# A nanobody against A-kinase anchor protein 6-like

The target was A-kinase anchor protein 6-like from Neognathae, possibly a single domain of it.

Target sequence: EFVSKLDELIHWLNEAMETTENWTPPKAETDSLKLYLETHLSFKLNVDSHCALKEAVVEEGRQLLELIVSQKSGLKDMLQMIASQWKELQRQIKRQHSWILRALDIIKAEILATDVSAEDEEGTGSPK

Starting nanobody, numbered sequentially like the target: EVQLVESGGGLVQAGGSLRLSCVASGITIKGRMMAWYRQPPGNERDWVATIWGRRTNYADSVKGRFTVSRDNAKNTLYLQMNSLEPEDTATYYCWDYRSRIWGQGTLVTVSS

Predicted complex (target, then binder):
């Protein structure tokens, strides 16, 4: 049971981390950013759904460490590596979220600049 | 099927260096959590080093002397062992955490 949970977590976590390695910032275009955001939220939901599995592996691993008398270093290292990779995954999700917020700020500024230009243009060059 | 084949062991003088190789087939080692273990004569297997993605970690007894790495193009895991001591004498095994497969091992003997 522990081994099967561990195997599932390691496989999934490795693929999740590989996915984050391919990430690039979104374009500051409304339609592109909408799709990017939907993908981001779906990925985040998938990661959140694995929190219980990660907690189970960590807890069961800690219990196993208390039971074994010798050679704890390999299991301890494995649990530390899992925790470190989980933390890095969260950091990457936060980084992507920051990229989305920055793209939103750019779109907002462009809309304001367009509205100012359109008002200025209408006020100066609206012949009928 | 998954196979791990270790090589590079041998007899070496204390203070010397060896590089062990673990050639994998049936899996792609890029990004996988893999490890080196060793079994000293008459003892249990001891963890030596782990590599997972860009992270590595080492047992205290080998830190600064041993380096784990991989060559994805050759699908090969390496263990560079420097400043060898007689206490490093063991059969060295590579291990894939996901498949739970050991290699056959390669014997390293360090003489004084």
């Amino acid at each position: 049971e522990f081994v099967s949970k561990l195997d599932e977590l390691i496989h999934w976590l490795n693929e999740a981390m590989e996915t984050t390695e391919n990430w690039t910032p979104p374009k500051a275009e409304t339609d592109s950013l909408k799709l990017y955001l939907e993908t981001h939220l779906s990925f985040k939901l998938n990661v959140d759904s694995h929190c219980a599995l990660k907690e189970a592996v960590v807890e069961e691993g800690r219990q196993l460490l208390e039971l074994i008398v010798s050679q704890k270093s390999g299991l301890k290292d494995m649990l530390q590596m899992i925790a470190s990779q989980w933390k890095e995954l969260q950091r990457q999700i936060k980084r992507q979220h920051s990229w989305i917020l920055r793209a939103l700020d750019i779109i907002k500024a462009e809309i304001l600049a367009t509205d100012v230009s359109a008002e200025d243009e209408e006020g100066t060059g609206s012949p009928k | 099927e998954v196979q791990l084949v270790e090589s590079g062991g041998g007899l070496v003088q204390a203070g010397g260096s060896l590089r062990l190789s673990c050639v994998a087939s049936g899996i792609t080692i890029k990004g996988r959590m893999m490890a080196w273990y060793r079994q000293p004569p008459g003892n249990e297997r001891d963890w030596v080093a782990t590599i997972w993605g860009r992270r590595t970690n080492y047992a205290d007894s080998v830190k600064g002397r041993f380096t784990v790495s991989r060559d994805n193009a050759k699908n090969t895991l390496y263990l560079q062992m420097n400043s060898l001591e007689p206490e490093d004498t063991a059969t060295y095994y590579c291990w894939d955490y996901r498949s739970r497969i050991w290699g056959q091992g390669t014997l390293v003997t360090v003489s004084s």

All structures and binding effects described here were calculated, and only experiments could confirm them.

## CDR2 and the target's helices

The first mutant combined N57→H in CDR2 with R100→K in CDR3. N57 had rested against target D77 and hydrogen-bonded to it, while R100 had formed a salt bridge with target D7. Predicted binding was reduced, and the starting design remained the parent. The mutant could not be placed reliably on the target, so neither substitution could be singled out.

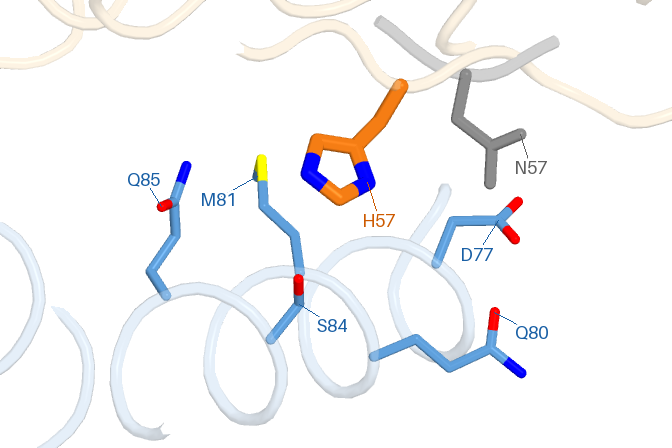
N57→H near target D77, Q80 and M81, with the old side chain in gray, the new one in orange and target residues in blue. Dashes in these pictures mark polar contacts in a single prediction; the text follows the consensus of the predictions, so the two can differ.

W52→Y was paired with N57→K. Besides N57's contact with target D77, this involved a tryptophan that lay against target L13, M81, I82 and Q85 and hydrogen-bonded to N14. The calculation strongly disfavored the pair. No dependable binding geometry emerged to show why.

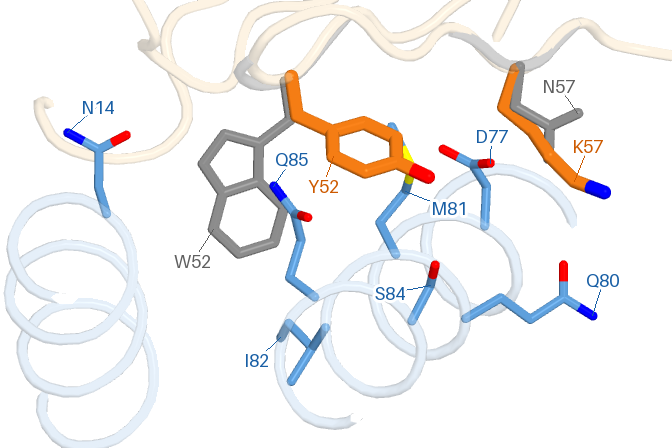
W52→Y and N57→K laid onto the parent's pose, with target N14, D77, M81 and Q85.

W52→I came with R98→K, which replaced an arginine that touched and hydrogen-bonded to target H11. Predicted binding fell sharply, and the orientation was again uncertain. A small branched side chain may have covered too little of the surface under W52, although the lysine could also have contributed.

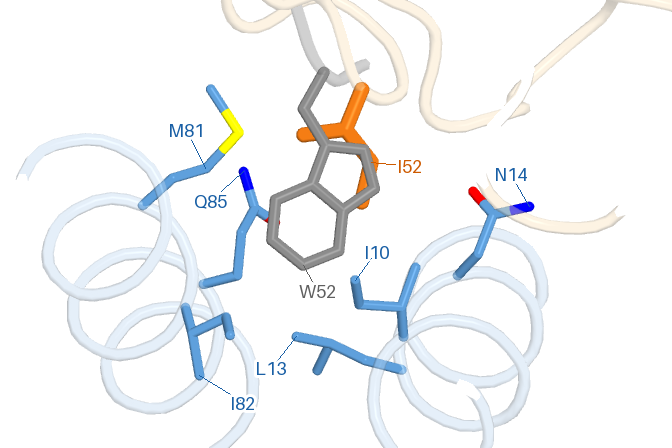
W52→I among target I10, L13, M81 and I82.

The next mutant carried T50→F and R98→S. T50 had hydrogen-bonded to target D77 and leaned on M81, and R98 had engaged target H11. Predicted binding was greatly improved, and this mutant became the parent. F50 spread across target G74, D77, M78 and M81, whereas S98 made no lasting contact. Binder M33 and W52 reached target I10, and binder D46 gained a salt bridge with target K72. Glycine leaves room on a protein surface, and a phenyl ring over G74 and the methionines plausibly repaid the lost hydrogen bonds, though the serine's share was not isolated.

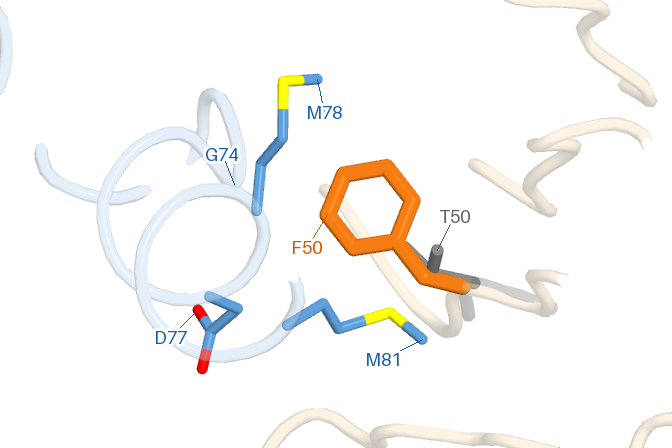
T50→F beside target G74, D77, M78 and M81.

## The aromatic side chains of CDR3 and CDR2

W95→D and Y97→R replaced two CDR3 rings. In the new parent both touched target M78, and Y97 also covered L6, D7 and I10 and hydrogen-bonded to D7. The pair was predicted to diminish binding. R97 formed a salt bridge with target D7 and still met I10, but D95 made no stable contact, and neither reached M78. The new charge pair apparently could not make up for the lost nonpolar cover.

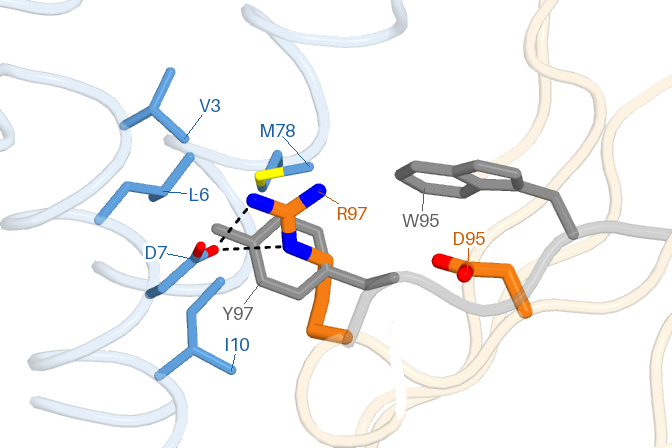
W95→D and Y97→R with target L6, D7, I10 and M78.

F50→S and Y97→W altered the ring over target G74 and the tyrosine spanning target L6, D7, I10 and M78. The calculation disfavored this mutant. S50 hydrogen-bonded to D77 and touched M81, much as threonine had, but left G74 and M78. W97 retained only M78, which suggested that a larger ring did not necessarily cover more of this surface.

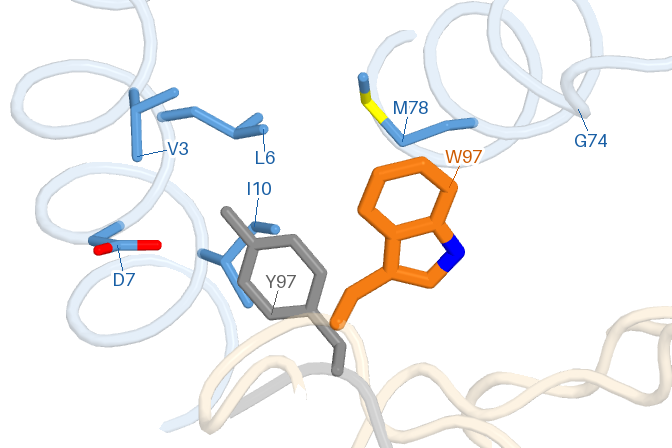
Y97→W near target L6, D7, I10 and M78.

K30→G changed a CDR1 residue with no persistent target contact, while F50→T exchanged the ring on target G74, D77 and M78 for the original threonine. The combination was predicted to be highly damaging. T50 returned to D77 and M81, G30 stayed clear of the target, and the nanobody shifted, losing framework contacts with target K72 and S73. Because S98 was still present, this pointed to F50 as the source of the earlier gain, with the caveat that glycine might itself have loosened CDR1.

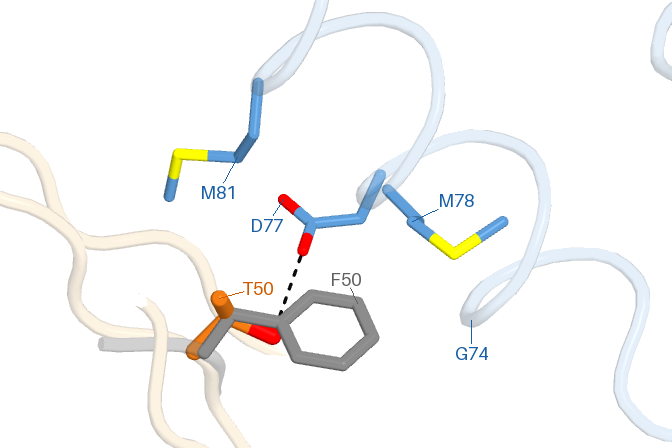
F50→T against target G74, D77, M78 and M81.

## The edges of the interface and the residues between them

R55→N and R100→H removed two arginines. R55 had lain along target S84, Q85 and E88, with a hydrogen bond to Q85 and a salt bridge to E88, but close to the like charge of target R91. R100 had paired with target D7. Predicted binding was essentially unchanged, and the parent was kept. N55 settled on target M81, H100 only grazed D7, and binder N57 gained a hydrogen bond to target Q80. The salt bridges may have been worth little, or relief from R91 and the new contacts may have offset their loss.

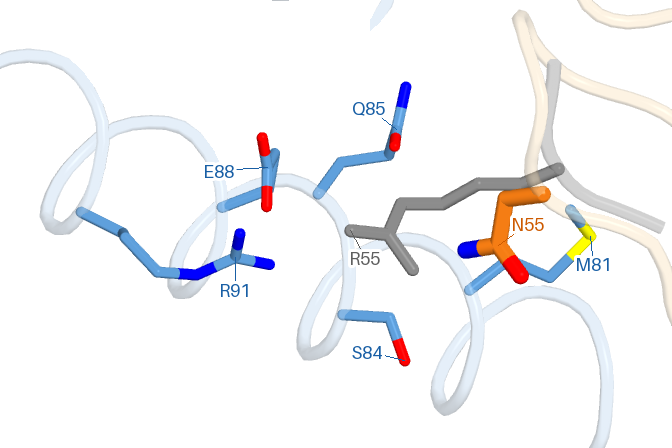
R55→N with target M81, S84, Q85, E88 and R91.

Y97→I and R100→Y replaced the tyrosine lying across target L6, D7, I10 and M78 and the arginine paired with D7. Predicted binding was markedly reduced. I97 kept L6 and M78 but lost D7 and I10, and Y100 rested on target V3. Neither could be blamed alone, but together they left the aspartate without its polar partners, a likely cost.

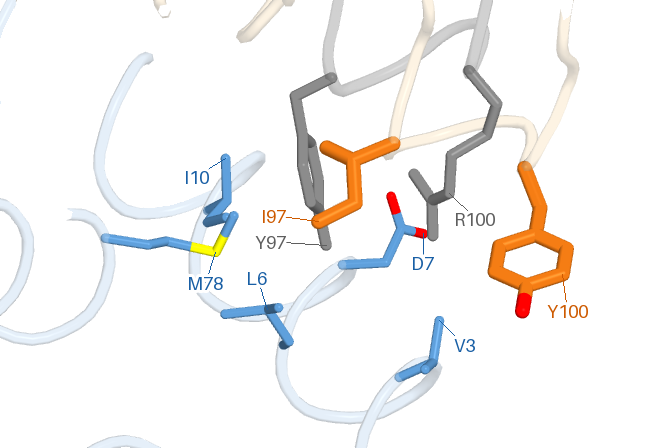
Y97→I and R100→Y near target V3, L6, D7 and I10.

F50→Q was combined with T56→V. F50 had covered target G74, D77, M78 and M81, whereas T56 had merely brushed M81. The calculation weighed heavily against the mutant and gave no trustworthy complex. A flexible polar amide was probably a poor stand-in for the phenyl ring, though an effect of valine could not be excluded.

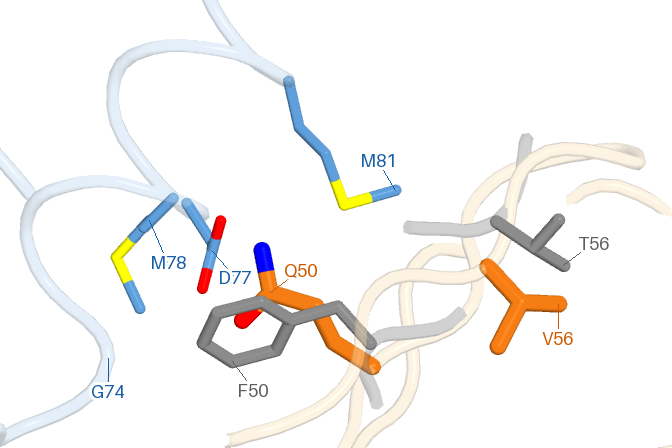
F50→Q and T56→V beside target G74, D77, M78 and M81.

Y97→F removed the hydroxyl from the residue hydrogen-bonded to target D7, and S98→N changed a neighbor that had no regular contact. A large loss of binding was predicted. The nanobody moved, F97 held only target M78, N98 skimmed target H11, and binder W95 left M78. The hydroxyl may have anchored the ring across L6 and I10, although the asparagine could also have caused the shift.

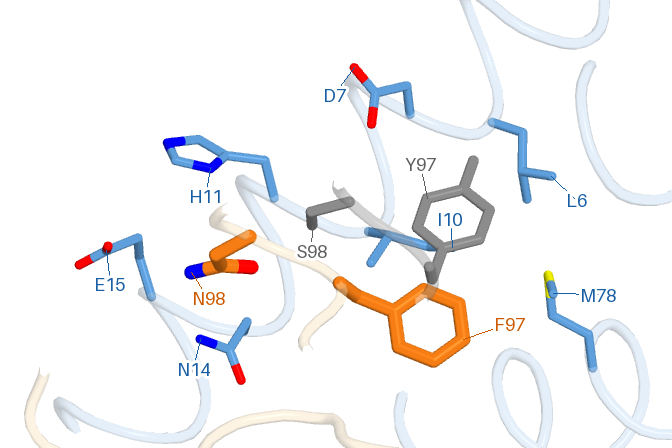
Y97→F and S98→N with target D7, I10, H11 and M78.

R55→H and R100→L revisited the arginines that paired with target E88 and D7, respectively. This mutant was predicted to be very damaging, and its placement was unresolved. Both charges had been removed before without a predicted penalty, so charge loss alone was an unlikely explanation. The shape or polarity of the replacements may have mattered.

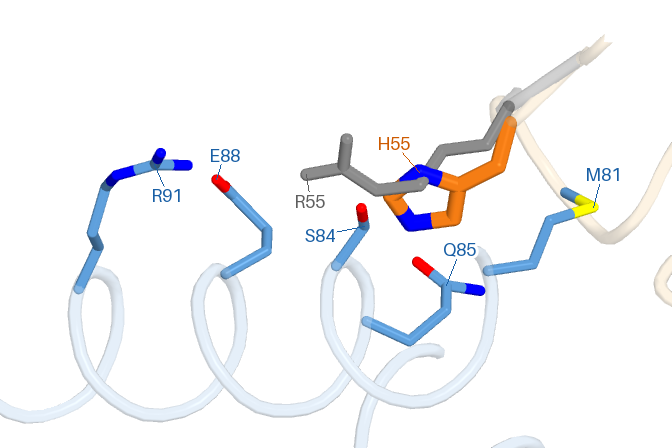
R55→H laid onto the parent's pose, near target S84, Q85, E88 and R91.

## CDR2 over target I10, L13 and M81

W52→Y was tried with T56→K. In this parent W52 contacted target I10, L13, M81, I82 and Q85 and hydrogen-bonded to N14, while T56 lay at the fringe of M81. Predicted binding dropped steeply, with no credible docking arrangement. A hydroxyl might have suited this largely nonpolar site poorly, but both Y52 mutants also carried a new lysine, so the cause remained open.

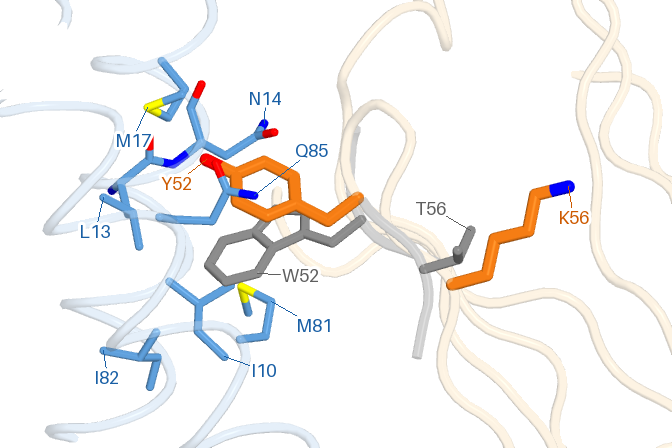
W52→Y and T56→K with target I10, L13, N14 and M81.

W52→F and R55→N changed the tryptophan on that same site and the arginine running along target S84, Q85 and E88. The pair was predicted to boost binding, and it became the parent, retaining F50 and S98. F52 lay against target I10, L13, N14, M81 and Q85, and its backbone hydrogen-bonded to Q85. N55 touched target M81 and hydrogen-bonded to S84, while binder F50 lost M81. The smaller ring and short amide may have let the loop seat more closely. N55 had earlier appeared in a neutral mutant, which hinted at a role for F52 without proving it.

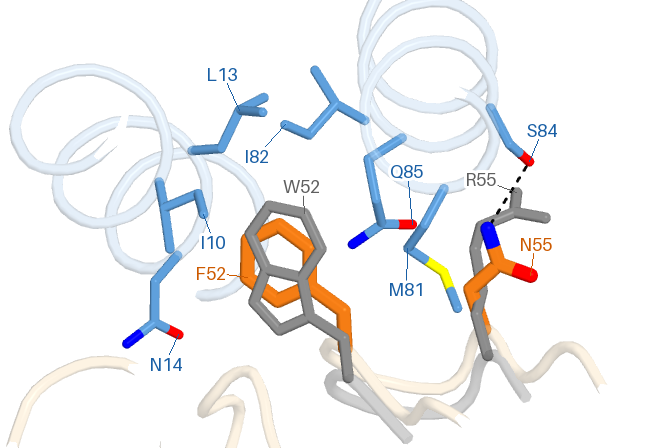
W52→F and R55→N among target I10, L13, N14, M81, S84 and Q85.

F52→L and N57→L followed. F52 had bridged target I10, L13, N14, M81 and Q85, and N57 had touched target M81 and hydrogen-bonded to the backbone of D77. Both leucines together were strongly disfavored by the calculation. L52 lost L13 and the backbone bond to Q85, and L57 lay on D77, Q80 and M81 with no side-chain hydrogen bond. Binder N55 also lost its bond to target S84. Nonpolar contact alone seemed not to replace the ring's reach and these polar links.

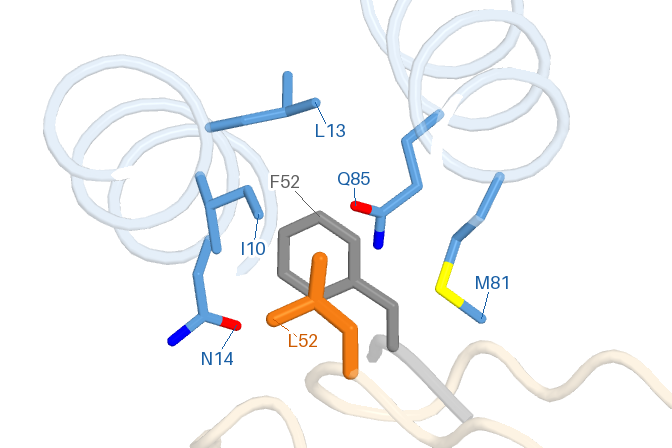
F52→L near target I10, L13, N14, M81 and Q85.

F50→T and F52→W restored the starting residues in place of the rings on target G74, D77 and M78 and around target I10 and L13. Predicted binding was much reduced. T50 regained its hydrogen bond to D77 and W52 its bond to N14, but they no longer covered G74, M78 or I10, and framework contacts with target K72 and S73 were lost. This supported the value of the two phenylalanines as a pair.

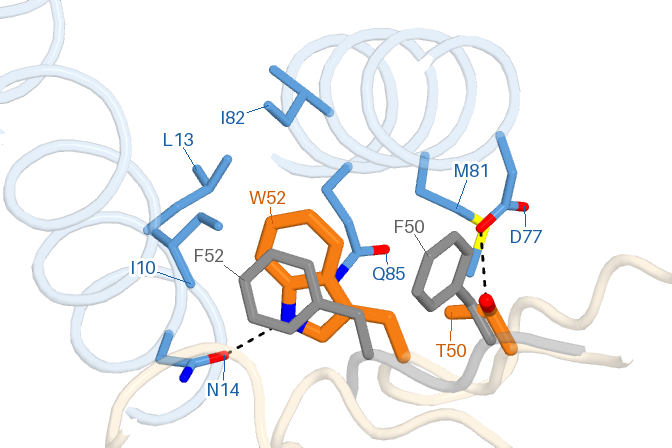
F50→T and F52→W with target I10, L13, N14, D77 and M81.

## Around target D7, N14 and D77

N57→D and Y97→H replaced the residues hydrogen-bonded to the backbone of target D77 and to target D7, respectively. The calculation indicated a severe loss of binding. D57 brought a negative charge close to D77, and H97 touched target D7 and I10 but lost the hydrogen bond, L6 and M78. Charge repulsion and a shorter ring were both plausible causes.

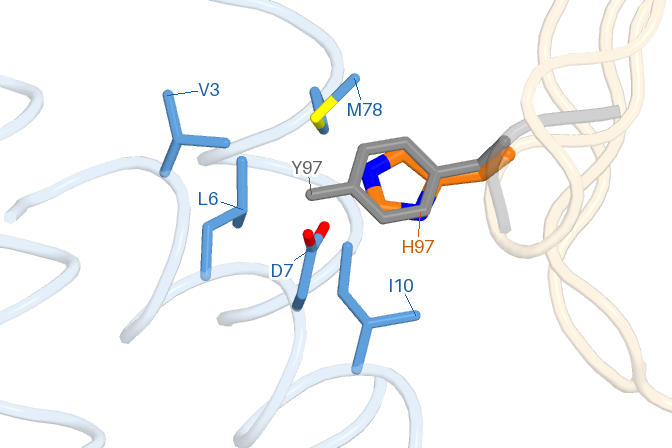
Y97→H beside target L6, D7, I10 and M78.

R32→M changed a CDR1 arginine that only glanced off target N14, and F50→H changed the ring over target G74, D77 and M78. Predicted binding was substantially diminished. M32 nevertheless met target I10, H11 and N14, with a backbone hydrogen bond to N14, and binder K30 gained a salt bridge to target E18. H50 touched G74, M78 and M81, while binder M33 left target I10. These contacts did not readily explain the outcome, although burying a polar imidazole in place of a phenyl ring may have been costly.

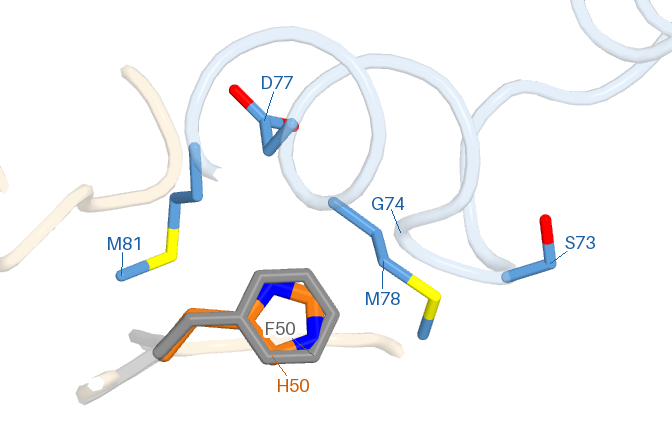
F50→H with target G74, D77, M78 and M81.

## The whole interface

The best design overall carried T50→F, W52→F, R55→N and R98→S. Its predicted binding was greatly improved over that of the starting nanobody, and its interface was modelled with confidence.

Final sequence: EVQLVESGGGLVQAGGSLRLSCVASGITIKGRMMAWYRQPPGNERDWVAFIFGRNTNYADSVKGRFTVSRDNAKNTLYLQMNSLEPEDTATYYCWDYSSRIWGQGTLVTVSS

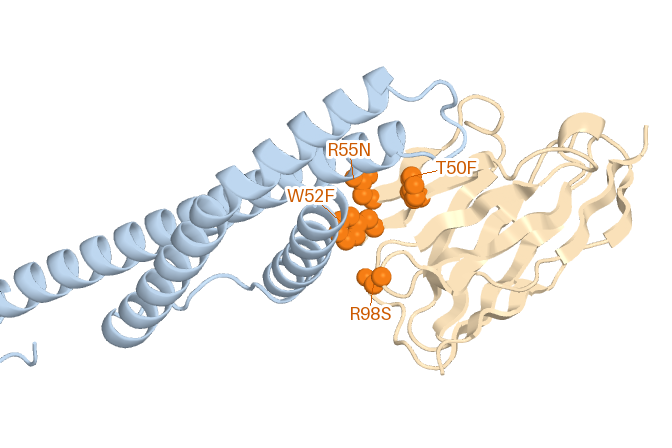
The final complex, with the target in pale blue, the binder in pale orange and the side chains that differ from the start as orange spheres.

The predictions favored aromatic cover of the target's nonpolar helical surface, chiefly from binder positions 50, 52 and 97. Phenylalanine was preferred at 50, over target G74, D77 and M78, and at 52, against target I10, L13 and M81. Tyrosine was preferred at 97, where its ring spanned target L6, I10 and M78 and it hydrogen-bonded to D7. Binder W95 and M33 added cover on target M78 and I10, respectively.

Around this core, the calculations favored neutral asparagines at binder positions 55 and 57, bonded to target S84 and the backbone of D77, and accepted a small serine at 98. Binder R100 kept its salt bridge with target D7, although histidine was tolerated there alongside N55. Framework residues Y37, E44, D46 and W47 met the target's K72–G74 loop.

The predictions argued against small or polar residues at binder position 50, aliphatic residues or tyrosine at 52, any of the tested replacements for Y97, and a negative charge facing target D77. Since every mutant carried two substitutions, these preferences rested on recurring patterns and were not established one residue at a time.